The surface that the binder covers on Group-specific protein, from Bacillus, is mostly helical, with a stretch of nonpolar side chains interspersed with charged and polar ones. The binder is a 64-residue minibinder with two helices. No variant described here was made or tested; all structures and binding effects are predictions.

Target sequence: MDKSISHDSTRLLRKIDQKMRRIEFVFRNTSRFLIAEEKFEVHQLLLEVSQLLLTLQRNSKMTPLAKELSLQLQNLQEQYNYSFCRGEVTGFLSE

Starting binder: QSEEELAEIRRRFARIHLLILEYGRRNRGLRNYEEKRRRVLEEYSRQMRIMREIFREVLREAAQ

Each round mutates the working design, the best so far, and is judged against it. The starting binder holds that role first.

Round 1 modifies the binder through Y23F, and its predicted affinity holds about steady. In the first helix, binder Tyr23 lies against target Arg32, Phe33 and Phe84 and hydrogen-bonds to the backbone of target Leu34. Phenylalanine gives up that bond and meets target Phe27, Thr30 and Phe84, packing that may offset the loss. Tyrosine stays.

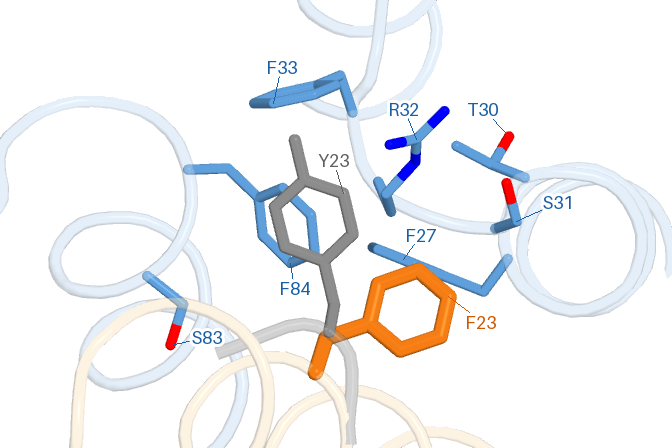
Y23F near target Phe27, Arg32 and Phe84, with the old side chain gray, the new one orange and target residues blue. Here and below, any dashes link polar atoms that lie close in one sampled model; the text follows the consensus of the predictions, so the two can differ.

In round 2, I9L with L30F yields a binder predicted to grip about as firmly as the working design. Binder position 9 trades target Leu13 for Ile16 while keeping Asp17. In the binder's loop, Phe30 rests on target Tyr82, which leucine only grazed. Neither mutation is kept.

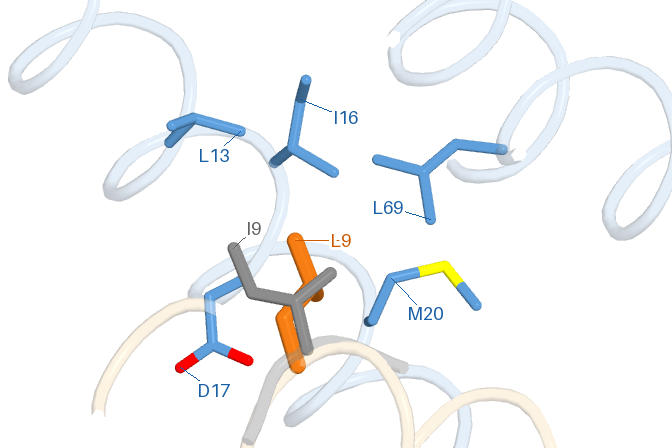
I9L beside target Leu13, Ile16 and Asp17.

The I16F variant of round 3 has a far looser predicted grip. Binder Ile16 nestles among target Met20, Ile23, Glu24, Phe27 and Leu76, whereas the variant cannot be placed reliably on the target. A rigid ring is probably too large for this space.

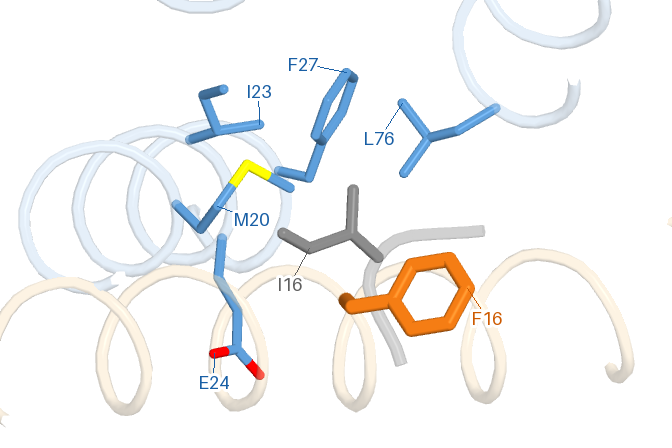
I16F overlaid on the earlier pose, among target Met20, Ile23 and Phe27.

What I9F produces in round 4 is much weaker predicted binding. Binder Ile9 fits against target Leu13 and Asp17, but phenylalanine leaves no dependable model of the complex. Since leucine was tolerated in round 2, the likely difficulty is the ring's size or shape.

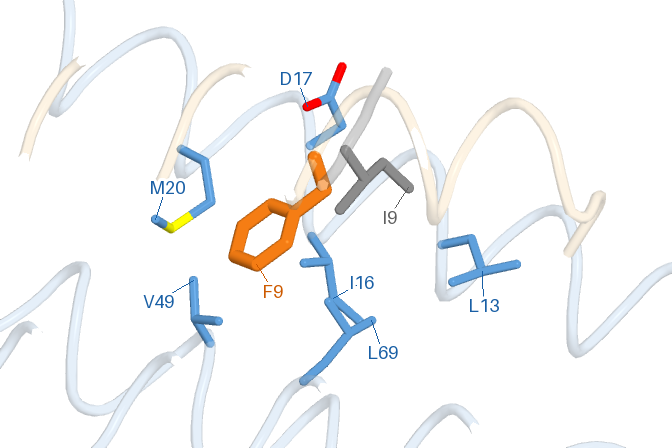
I9F overlaid on the earlier pose, near target Leu13 and Asp17.

Round 5 introduces F13Y, and computed affinity falls steeply. Binder Phe13 is surrounded by target Met20, Leu69, Gln72 and Leu73; with tyrosine, the binding arrangement becomes uncertain. The added hydroxyl may have to shed water without finding a partner in this largely nonpolar pocket.

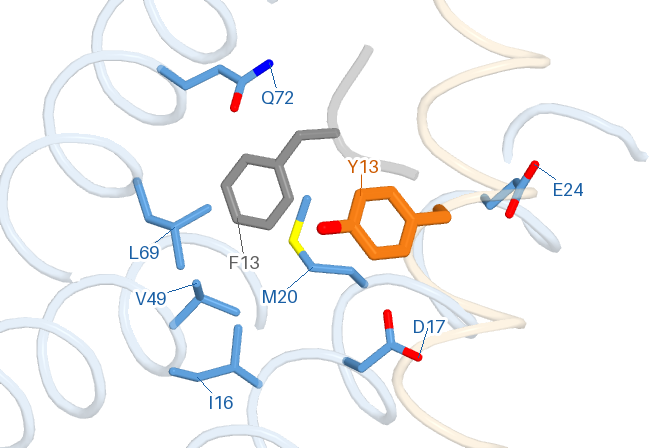
F13Y overlaid on the earlier pose, among target Met20, Leu69 and Gln72.

In round 6, I16W yields a binder expected to hold the target far less firmly. No credible fit replaces the isoleucine's packing around target Met20, Ile23 and Phe27. Two aromatic residues have now fared alike here, which supports the idea of limited room.

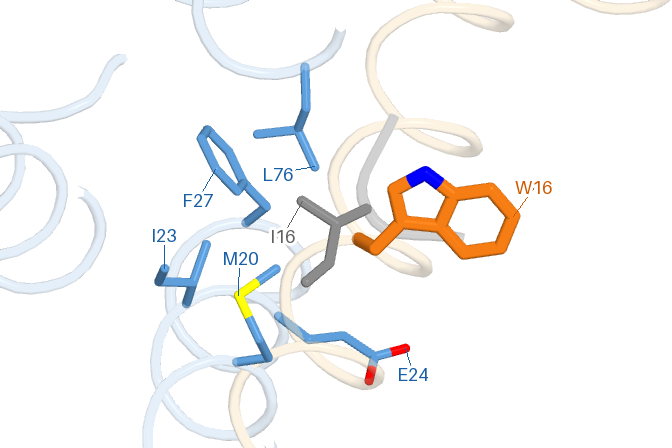
I16W overlaid on the earlier pose, among target Met20, Phe27 and Leu76.

The modelled grip of round 7's R28L variant is about the same as before. Arg28, in the binder's loop, touches target Ser83 and hydrogen-bonds to its backbone. Leucine keeps only the packing, suggesting that the bond contributes little. The mutation is set aside.

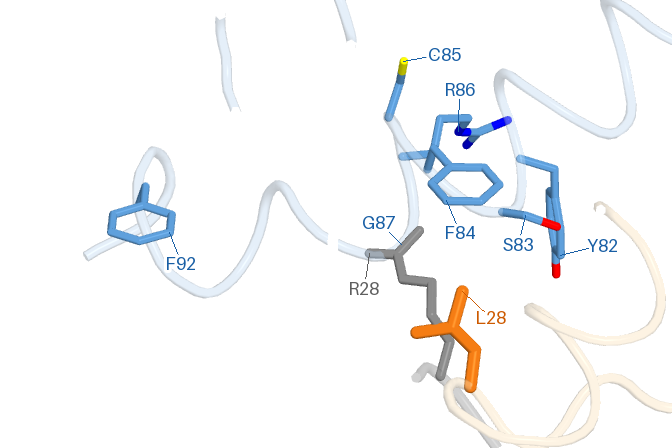
R28L near target Tyr82, Ser83 and Phe84.

What N32L and Q64D produce together in round 8 is far weaker predicted binding. Neither binder Asn32, in the loop, nor Gln64, at the chain's end, has a lasting target contact, and the variant's placement is unresolved. The contacts do not explain the drop, and neither mutation can be singled out.

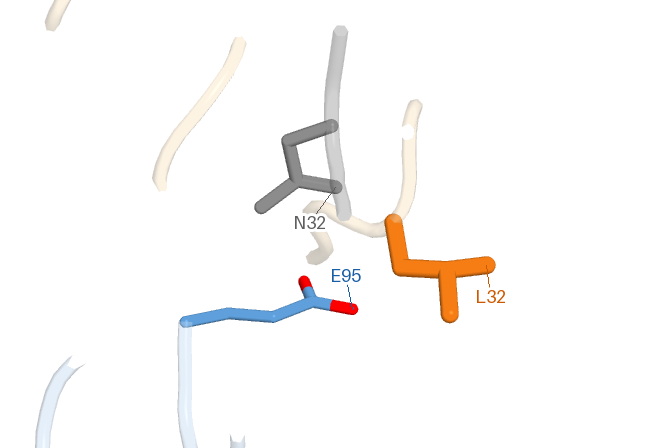
N32L overlaid on the earlier pose, with target Glu95.

Round 9 alters the binder through R15H, and predicted affinity drops sharply. In the first helix, binder Arg15 forms a salt bridge with target Glu24, despite the like charge of target Arg28 nearby. The variant gives no trustworthy complex. Histidine, shorter and mostly neutral, probably cannot maintain the bridge.

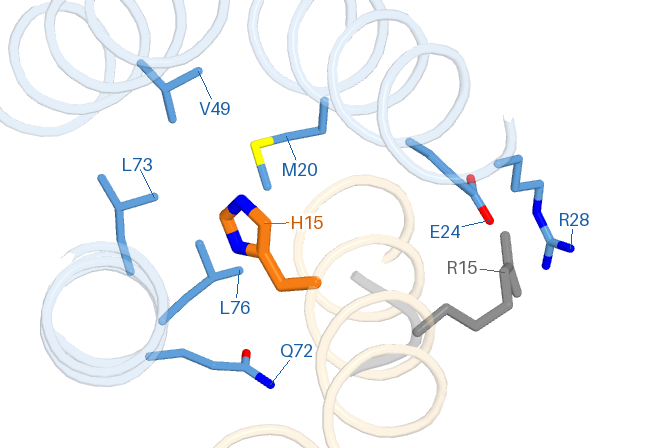
R15H overlaid on the earlier pose, near target Glu24 and Arg28.

In round 10, R28G yields a binder predicted to grip more firmly. Glycine gives up the arginine's contacts with target Ser83, and binder Ser2 leaves target Ile5, so contacts do not account for the gain. The loop may benefit from backbone angles that glycine adopts more easily than arginine or leucine. R28G enters the working design.

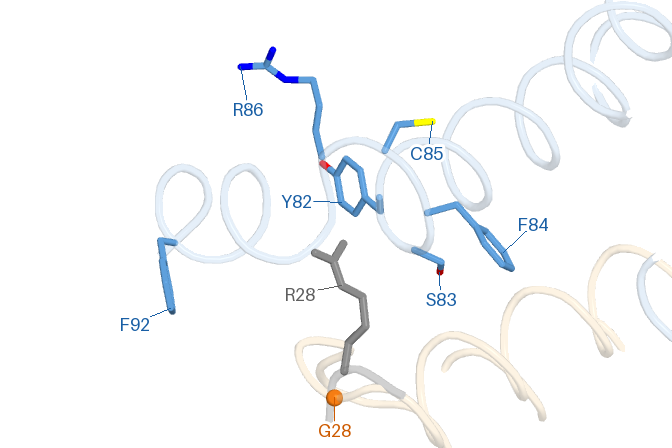
R28G near target Tyr82, Ser83 and Phe84.

The computed grip of the L6E variant in round 11 is far looser. Binder Leu6, early in the first helix, lies against target Leu13 and Leu65, while the glutamate variant has no well-defined position on the target. Burying a charge between two leucines is likely to be costly, and leucine stays.

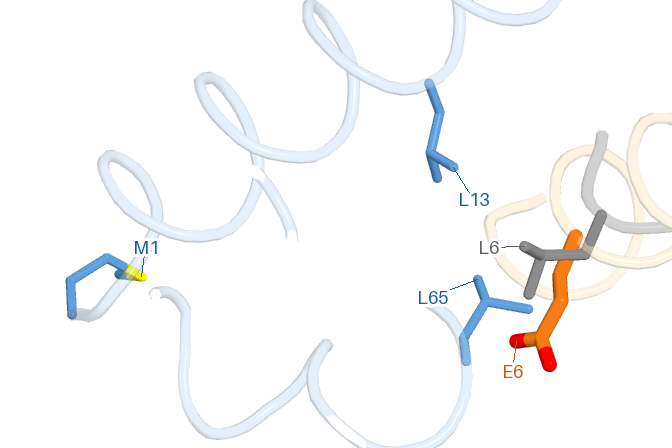
L6E with target Leu13 and Leu65.

What L59R produces in round 12 is much tighter predicted binding. Neither residue at this position in the binder's second helix makes steady contact with the target. Elsewhere, binder Leu6, Arg10 and Phe13 gain contacts with target Met62, Leu65 and Leu53, respectively. Binder His17 leaves target Gln79, and binder Glu43 no longer sits near the like charge of target Glu68. The effect appears indirect, perhaps through a shift in how the helices settle. L59R is carried forward with R28G.

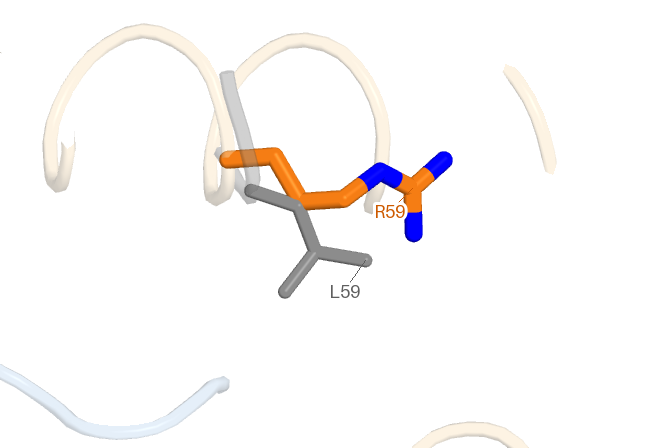
L59R with the old binder overlaid on the new pose and no target residue near enough to draw.

Round 13 brings in N27E, and modelled affinity falls a long way. At the end of the first helix, binder Asn27 hydrogen-bonds to the backbone of target Arg32, a residue that glutamate merely brushes. Other losses include the bond from binder His17 to target Gln72. Asparagine can donate a hydrogen bond and charged glutamate cannot, which may explain the difference. Asparagine is retained.

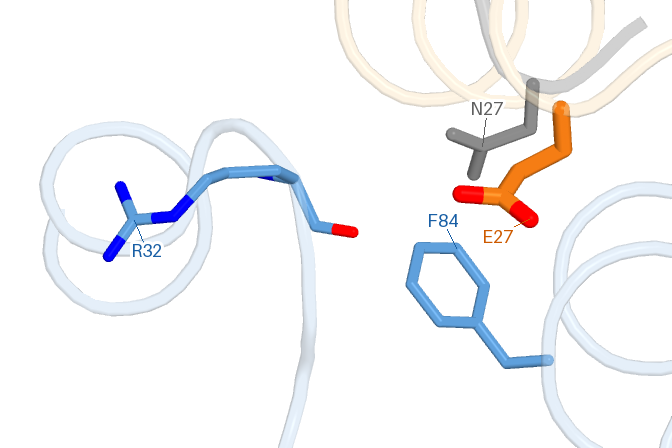
N27E near target Arg32 and Phe84.

In round 14, E5S yields a binder expected to grip less firmly. Binder Glu5 forms a salt bridge with target Arg14, whereas serine touches target Leu13. Packing shifts along the first helix, with binder Leu6 losing target Leu13 and Met62 and binder Ile16 gaining target Leu76. The new contacts apparently fail to repay the losses, so glutamate remains.

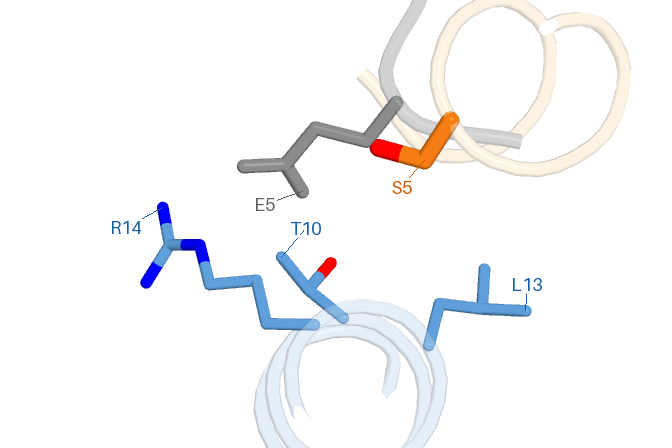
E5S beside target Thr10, Leu13 and Arg14.

The G24T variant of round 15 has a much looser predicted grip. Binder Gly24, in the first helix, scarcely reaches target Ser83, while threonine hydrogen-bonds to both Gln79 and Ser83 of the target. However, the packing gained in round 12 disappears. The added bulk may displace the helix, so that new local bonds come at the expense of the wider fit. Glycine stays.

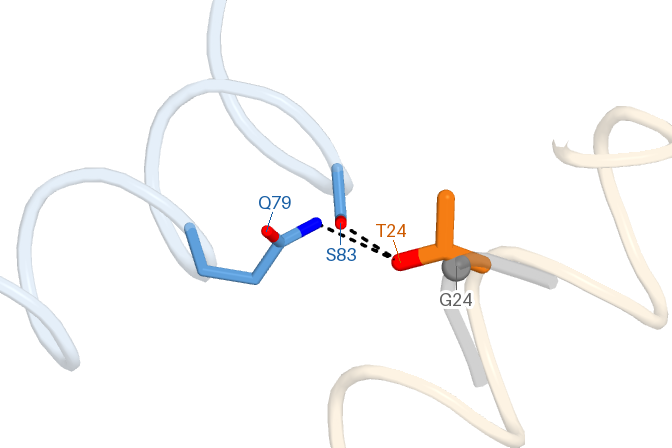
G24T beside target Gln79 and Ser83.

What Q1M and R10V produce in round 16 is tighter predicted binding. At the binder's N terminus, Met1 lies on target Thr10 and Leu13, where glutamine had no stable contact. Binder Val10 keeps the arginine's contact with target Leu65 using a small, uncharged side chain. Binder Phe13 gains target Val49 and binder Gln47 gains target Leu69, while binder Phe13 and His17 both lose target Gln72. Better nonpolar packing is a plausible cause, though the credit cannot be divided. Both mutations are kept.

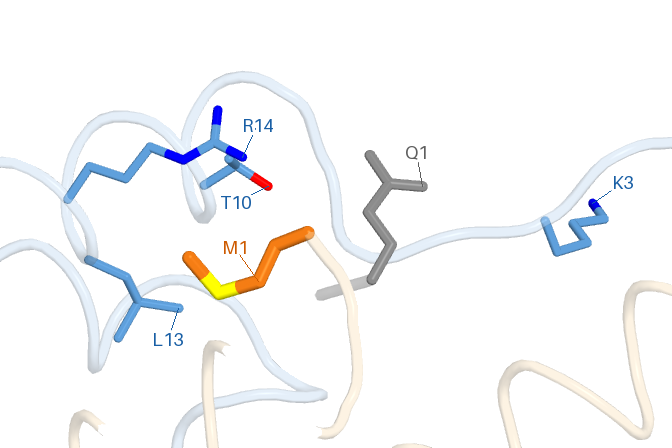
Q1M near target Thr10, Leu13 and Arg14.

The best design overall carries Q1M, R10V, R28G and L59R. Its interface is modelled with confidence, and it is predicted to bind far better than the start.

Final binder: MSEEELAEIVRRFARIHLLILEYGRRNGGLRNYEEKRRRVLEEYSRQMRIMREIFREVRREAAQ

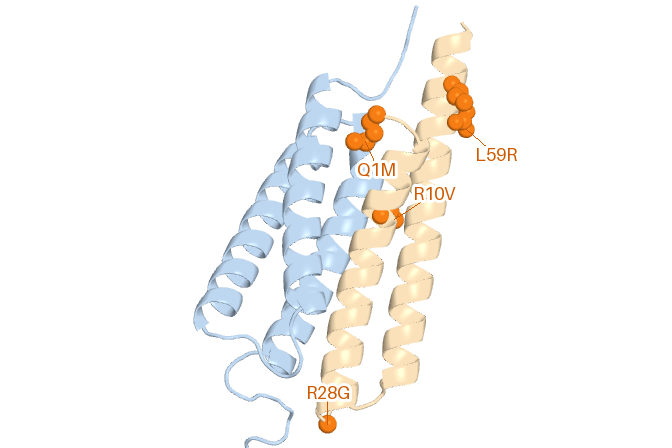
The final complex, with the target pale blue, the binder pale orange and side chains that differ from the start as orange spheres.

Against this target, the predictions favor a binder helix with a closely fitted nonpolar face. Binder Leu6 and Ile9 cover target Leu13, binder Phe13 sits among target Met20, Val49, Leu53, Leu69 and Leu73, and binder Ile16 and Ile20 meet target Phe27. Position 23 accepts tyrosine or phenylalanine. Salt bridges flank this face, from binder Glu5 to target Arg14, binder Arg12 to target Asp17 and Glu24, and binder Arg15 to target Glu24. The binder's second helix adds Ile50 and Ile54 against target Leu65.

The predictions also favor glycine at binder positions 24 and 28, asparagine over glutamate at 27, arginine at 59, and Met1 paired with Val10. They argue against aromatic rings at 9 and 16, a hydroxyl on the ring at 13, a negative charge at 6, loss of the salt bridges at 5 and 15, and the combination of N32L with Q64D.